The starting design is a nanobody (VHH) modelled against a DUF4157 domain-containing protein from Cupriavidus.

Target: MKALRNPRCLLLESRWLVPRHFDGISLGPIVLLRPGVSAGLIAHELVHVRQFWRRPFTHGPRYLLSKAYRQACEVEAYRAQLEAAGRTPSRIANLARYLATKYRLDLDEETAARLLSAVSADDSPP

Starting binder: QLQLVESGGGLVQPGGSLRLSCEASGSGFSIIFMAWYRQAPGKQRELVAWIAEGITPNYADSVKGRFTISRDNAKNTVYLQMNSLRPEDTAIYYCAAGAFYGIDYGLHWGKGTPVTVSS

Predicted starting complex, target first:
Amino acid sequence: MKALRNPRCLLLESRWLVPRHFDGISLGPIVLLRPGVSAGLIAHELVHVRQFWRRPFTHGPRYLLSKAYRQACEVEAYRAQLEAAGRTPSRIANLARYLATKYRLDLDEETAARLLSAVSADDSPP
Amino acid sequence: QLQLVESGGGLVQPGGSLRLSCEASGSGFSIIFMAWYRQAPGKQRELVAWIAEGITPNYADSVKGRFTISRDNAKNTVYLQMNSLRPEDTAIYYCAAGAFYGIDYGLHWGKGTPVTVSS
Repeated sequence: MKALRNPRCLLLESRWLVPRHFDGISLGPIVLLRPGVSAGLIAHELVHVRQFWRRPFTHGPRYLLSKAYRQACEVEAYRAQLEAAGRTPSRIANLARYLATKYRLDLDEETAARLLSAVSADDSPP
Repeated sequence: QLQLVESGGGLVQPGGSLRLSCEASGSGFSIIFMAWYRQAPGKQRELVAWIAEGITPNYADSVKGRFTISRDNAKNTVYLQMNSLRPEDTAIYYCAAGAFYGIDYGLHWGKGTPVTVSS
């Protein structure tokens, strides 16, 4: 098991600690990663760490109980994933499908794709 | 604010080698990972390689076996050793860092260093 320690998060690389259907998962400030994951996935999970620190006592319950909060959290995380992995039309389409189908949201794929296509100026290279 | 300064780009013949460097500086930032991207004229920017301390480095398929990313934590510097260069490696190479400032995570970009591989 390999680890990075930082005052704001702990990255752990292990094939044993990550649930079978995930390549990575965030547990508050702890990020568990399967070996070989892309920088896109790491960026995605680090956004969840930021979301945890914004609301350390309520992020978990809000995520589980509020579709609106969960949608906002995952849109933010997928936008960071696209920034780090590259914003290709096929990747946006794939992640939009995943966002619309895997999180128990009232969200169609077209709307998901529009949400994931939005880019702030701070996310762009010079 | 976090500043990333790339160096080491230039003109090289096919089959040659270059070593890119990126030095990060900025008070209050905690860097989680560093990466190299490239953008050829008329194409979208693509991820080339990335590294985080304690995590196995990863590479784009097009550069596996030819490029090596490494990091010197004492100098806050990441390197990209590029061997067996091909004309299709011609691009502007950008350094990027995923970092926290306090509790805020963000991706930060350098200005880029041009690499030209031509016969």

Numbering runs sequentially along each chain and follows no antibody scheme. The binder's Phe33 (CDR1) and Trp50 (CDR2) sit around target Ile42, on a helix that Phe100 and Tyr105 (CDR3) meet further along. On one side, binder Thr56 hydrogen-bonds to the target's strands. On the other, binder Tyr37, Gln44 and Leu107 engage the target stretch from Glu83 to Arg87.

Every structure and outcome here comes from prediction, and none has been measured. Each trial makes one substitution in the parent, the best design so far.

## Trial 1: E53D

Does E53D reduce binding to the target?

Result: No, predicted binding holds. Binder Glu53, in CDR2, only grazes target Ala3 and Leu4, and the shorter Asp does the same with the same charge. The parent is kept.

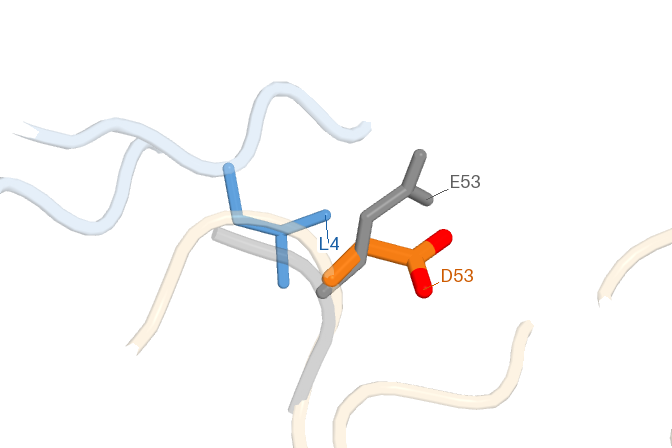
E53D beside target Leu4, with the old side chain in gray, the new one in orange and the target's residues in blue. In every panel, a dashed line is a polar contact in that particular model; the discussion ignores those that don't recur across predictions.

## Trial 2: I55R

After I55R, does the binder bind the target more or less avidly?

Result: Less avidly, the prediction suggests. Binder Ile55, in CDR2, rests against target strand residue Glu13. Arg forms a salt bridge with it, but binder Thr56 loses its hydrogen bonds to Glu13, and binder Asn58 its bond to the target Gly36 backbone. The charge pair seems not to repay these losses, and Ile55 stays.

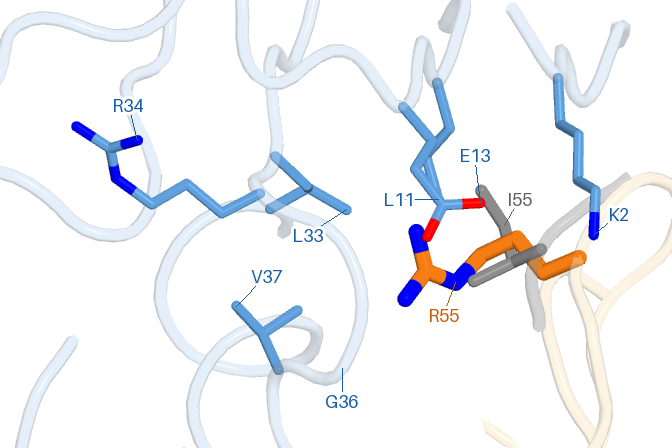
I55R with target Lys2, Glu13 and Gly36.

## Trial 3: D104N

Is D104N a gain, a loss or neutral for binding?

Result: A predicted gain. Binder Asp104, in CDR3, brushes target Arg50 and Arg54, while Asn brushes only Arg50. These faint contacts do not explain why removing an acid near arginines helps. D104N is carried forward.

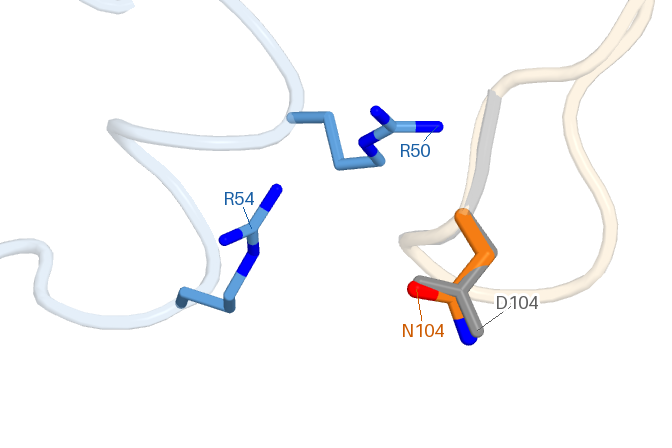
D104N with target Arg50 and Arg54.

## Trial 4: N58H

What verdict would you give N58H for binding the target?

Result: Neutral; computed binding is flat. His keeps the hydrogen bond from this CDR2 position to the backbone of target Gly36 and leans on that loop residue, while binder Phe100 loses contact with target Leu46. Either polar side chain apparently serves, and Asn58 stays.

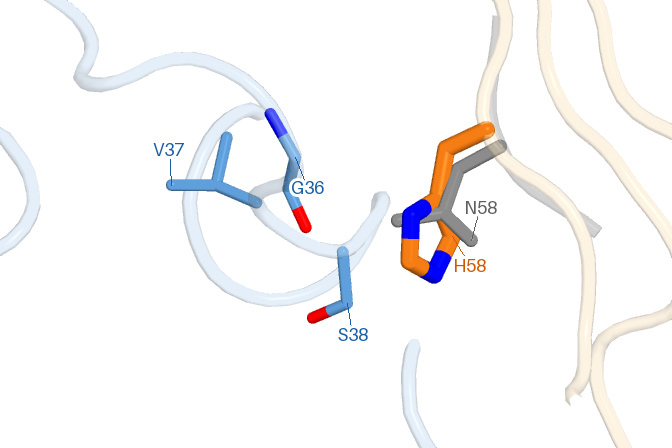
N58H with target Gly36, Val37 and Ser38.

## Trial 5: I55R

Now that the parent carries Asn104, would ordering I55R give you a better binder?

Result: No, it is predicted to be far worse. Arg lies against target Glu13 as Ile did, this time without a salt bridge. Binder Thr56 again loses its hydrogen bonds to Glu13, and binder Trp50 loses its bond to the target Val37 backbone. The long, charged side chain probably unsettles CDR2, and it is dropped.

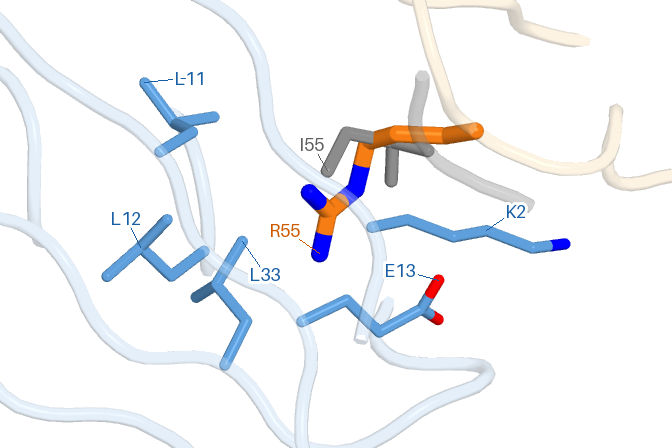
I55R with target Lys2, Leu11 and Glu13.

## Trial 6: F33M

Does F33M strengthen how the binder holds onto the target?

Result: No, modelled binding gets much weaker. Binder Phe33 presses against target Ile42 and Leu46, whereas Met only skims Ala39 and Ile42. Binder Ile32 and Tyr105 also lose contact with target Leu11 and Ala43, respectively, and binder Trp50 loses its hydrogen bond to target Val37. A flexible chain likely covers this nonpolar helix face less well than a ring does. The parent is kept.

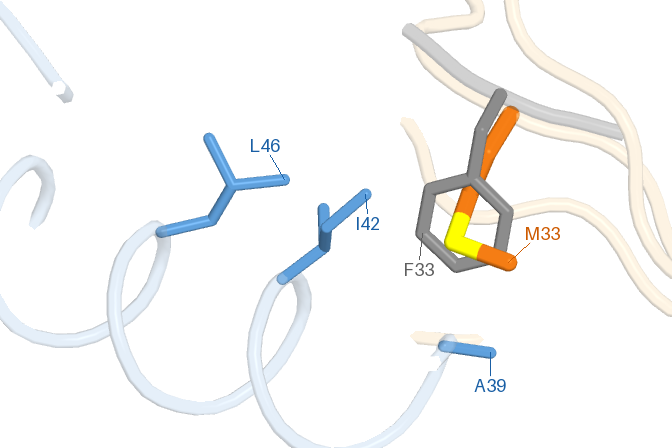
F33M with target Ala39, Ile42 and Leu46.

## Trial 7: F33W

Does F33W reduce binding to the target?

Result: No, it increases predicted binding. Trp keeps Phe's contact with target Ile42, gives up Leu46 and reaches Ala39 and Ala84. The small alanines plausibly leave room for a larger ring that spans both helices. F33W joins D104N in the parent.

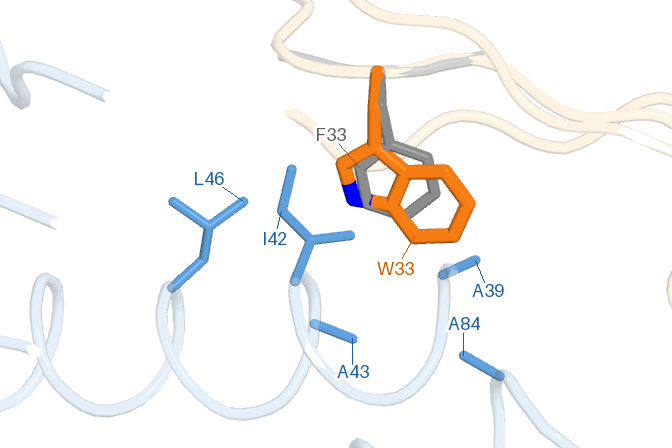
F33W with target Ala39, Ile42, Leu46 and Ala84.

## Trial 8: L107F

After L107F, does the binder bind more or less avidly?

Result: Less avidly, by prediction. Binder Leu107, in CDR3, sits against target helix residues Glu83 and Ala84. So does Phe, leaving the loss unexplained by the contacts. Leu107 stays.

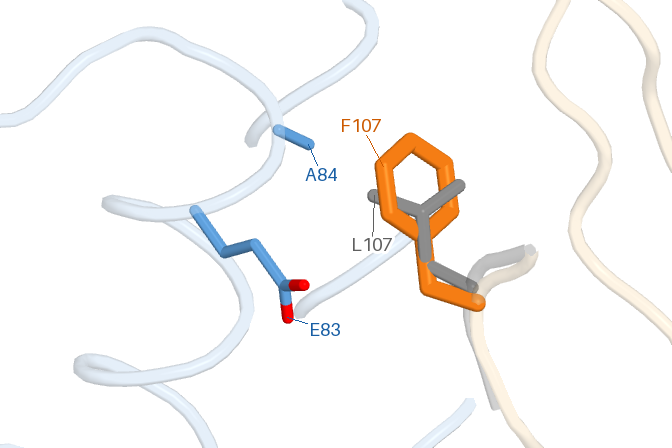
L107F with target Glu83 and Ala84.

## Trial 9: I55L

Would you label I55L a gain, a loss or neutral?

Result: A gain in computed binding. Where Ile lay against only target Glu13, Leu also meets Lys2, Ala3, Leu4 and Leu11, though binder Glu53 loses contact with Leu4. Leu branches one carbon further from the backbone, which may let it settle onto the nonpolar parts of these strands. I55L is carried forward.

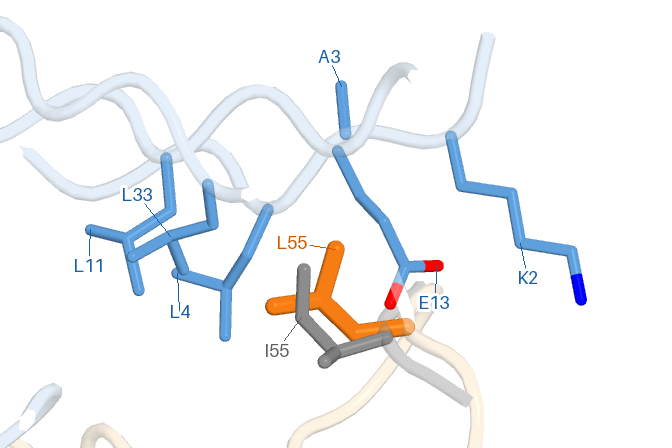
I55L with target Lys2, Ala3, Leu4, Leu11 and Glu13.

## Trial 10: L107F

With Leu55 in the parent, what verdict would you give L107F?

Result: Unfavourable; predicted binding goes down. Phe now adds target Ala43 and Ala80 to Glu83 and Ala84, but binder Trp33 comes away from target Ala39 and Ile42. The rings may compete for space, although Phe also fared worse earlier without that disruption. The parent is kept.

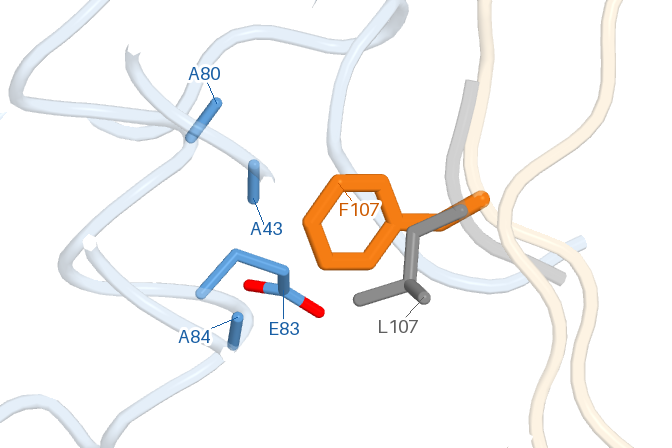
L107F with target Ala43, Ala80, Glu83 and Ala84.

## Trial 11: I103D

Would ordering I103D give you a better binder than the parent?

Result: No, an equivalent binder is expected. Binder Ile103, in CDR3, rests on target Trp53. Asp keeps that contact and adds a salt bridge to target Arg8, whose benefit may be offset by the cost of drawing charges out of water. Ile103 stays.

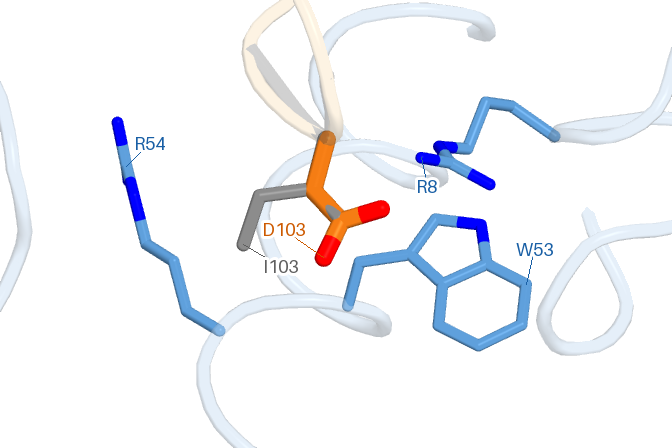
I103D with target Arg8, Trp53 and Arg54.

## Trial 12: N104D

Does N104D, which restores the starting residue, strengthen the binder's hold?

Result: No, modelled binding stays roughly where it was. Asn hardly reaches target Arg50 and Arg54, while Asp forms salt bridges with both. Asp lacked those bridges in the starting design, so Asn's earlier advantage may depend on the rest of the binder. Asn104 stays.

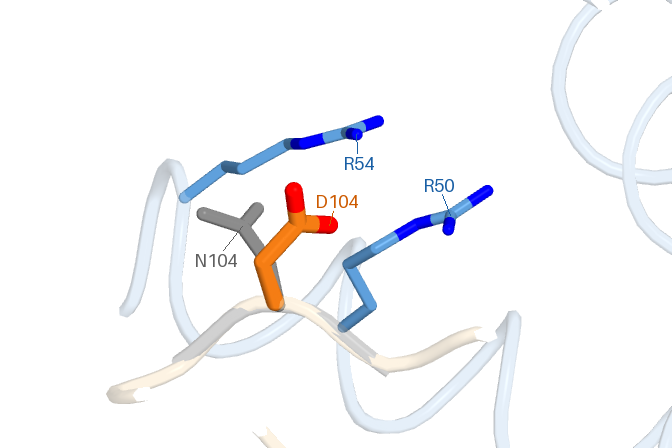
N104D with target Arg50 and Arg54.

## Trial 13: L107K

Does L107K reduce binding to the target?

Result: Yes, predicted binding falls sharply. Leu's close fit against target Glu83 and Ala84 gives way to glancing contact with them and Asp122. Binder Trp33 parts from target Ala39 and Ile42, and binder Trp50 loses its hydrogen bond to target Val37, while binder Arg45 picks up target Pro125. A charge here seems to disturb the nonpolar centre of the interface. The parent is kept.

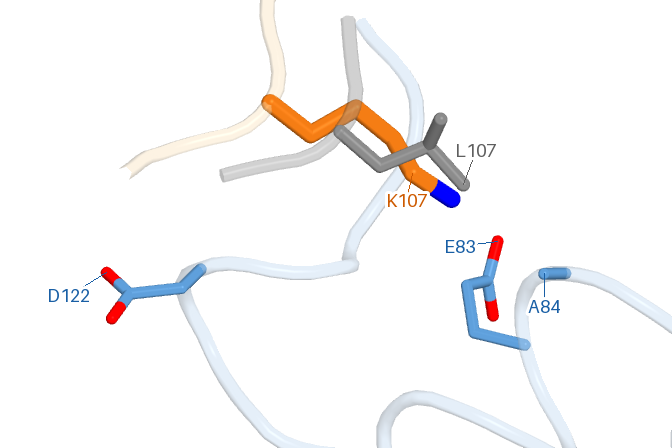
L107K with target Glu83, Ala84 and Asp122.

## Trial 14: I103Q

After I103Q, does the binder bind more or less avidly?

Result: Apparently neither; computed binding looks unchanged. Gln lies against target Trp53 as Ile did, though binder Ile32 loses contact with target Leu4. Position 103 seems to accept nonpolar, polar and acidic side chains alike. Ile103 stays.

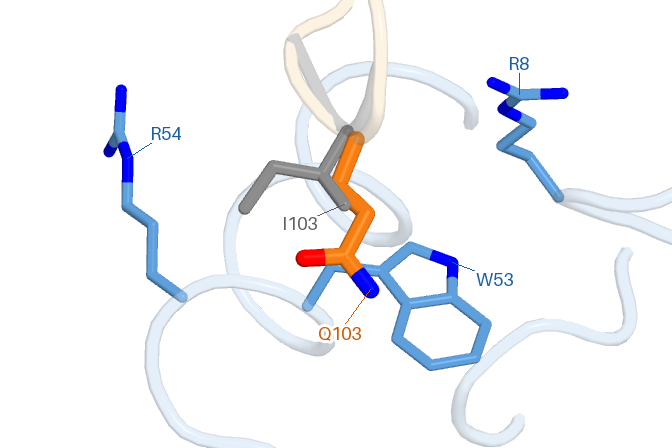
I103Q with target Arg8, Trp53 and Arg54.

## Trial 15: L107R

Is L107R a gain, a loss or neutral for binding?

Result: A large predicted loss. Arg keeps Leu's contact with target Glu83, without a salt bridge, and loses Ala84. Binder Trp33 and Trp50 suffer the same losses as with Lys. New contacts from binder Arg45 and Trp109 to target Pro125 and Pro126, respectively, do not compensate. A long, basic side chain again appears to fit poorly, and the parent is kept.

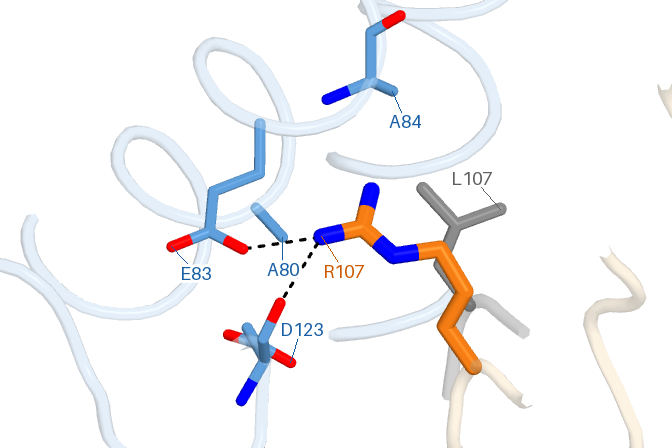
L107R with target Ala80, Glu83, Ala84 and Asp123.

## The final design and its lessons

The best design carries F33W, I55L and D104N. It is predicted to bind far better than the start, and its interface is modelled with confidence.

Final binder: QLQLVESGGGLVQPGGSLRLSCEASGSGFSIIWMAWYRQAPGKQRELVAWIAEGLTPNYADSVKGRFTISRDNAKNTVYLQMNSLRPEDTAIYYCAAGAFYGINYGLHWGKGTPVTVSS

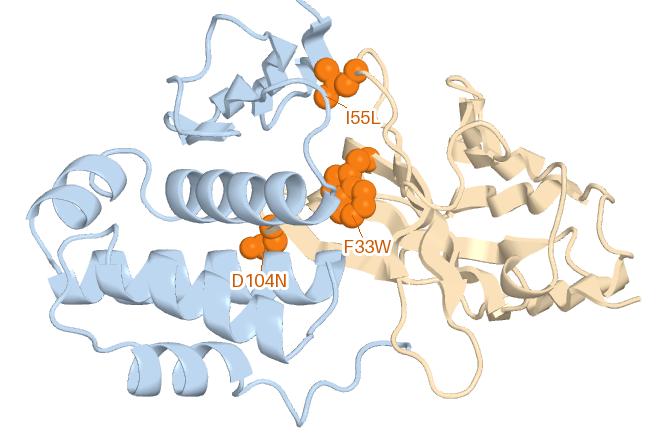
The whole final complex, with the target in pale blue, the binder in pale orange and the side chains changed from the start as orange spheres.

The predictions favour a nonpolar centre on the target's helices: a large aromatic at binder position 33, spanning target Ala39, Ile42 and Ala84, and Leu at 107 against target Glu83 and Ala84. On the strands they favour Leu at binder position 55, with neighbouring Thr56 still hydrogen-bonded to target Glu13. Binder Ile32, Trp50, Phe100 and Tyr105 also make broad contact, though no trial varies them. Binder positions 53, 58 and 103 tolerate the substitutions tried, and the preference for Asn at 104 appears to depend on context.

The predictions disfavour Met at binder position 33, Arg at 55, and Phe or especially Lys and Arg at 107. No substitution that adds a salt bridge improves predicted binding, so a nearby target charge is a poor guide here. The modelled preference is for uncharged side chains that fit the surface and leave the surrounding hydrogen bonds intact.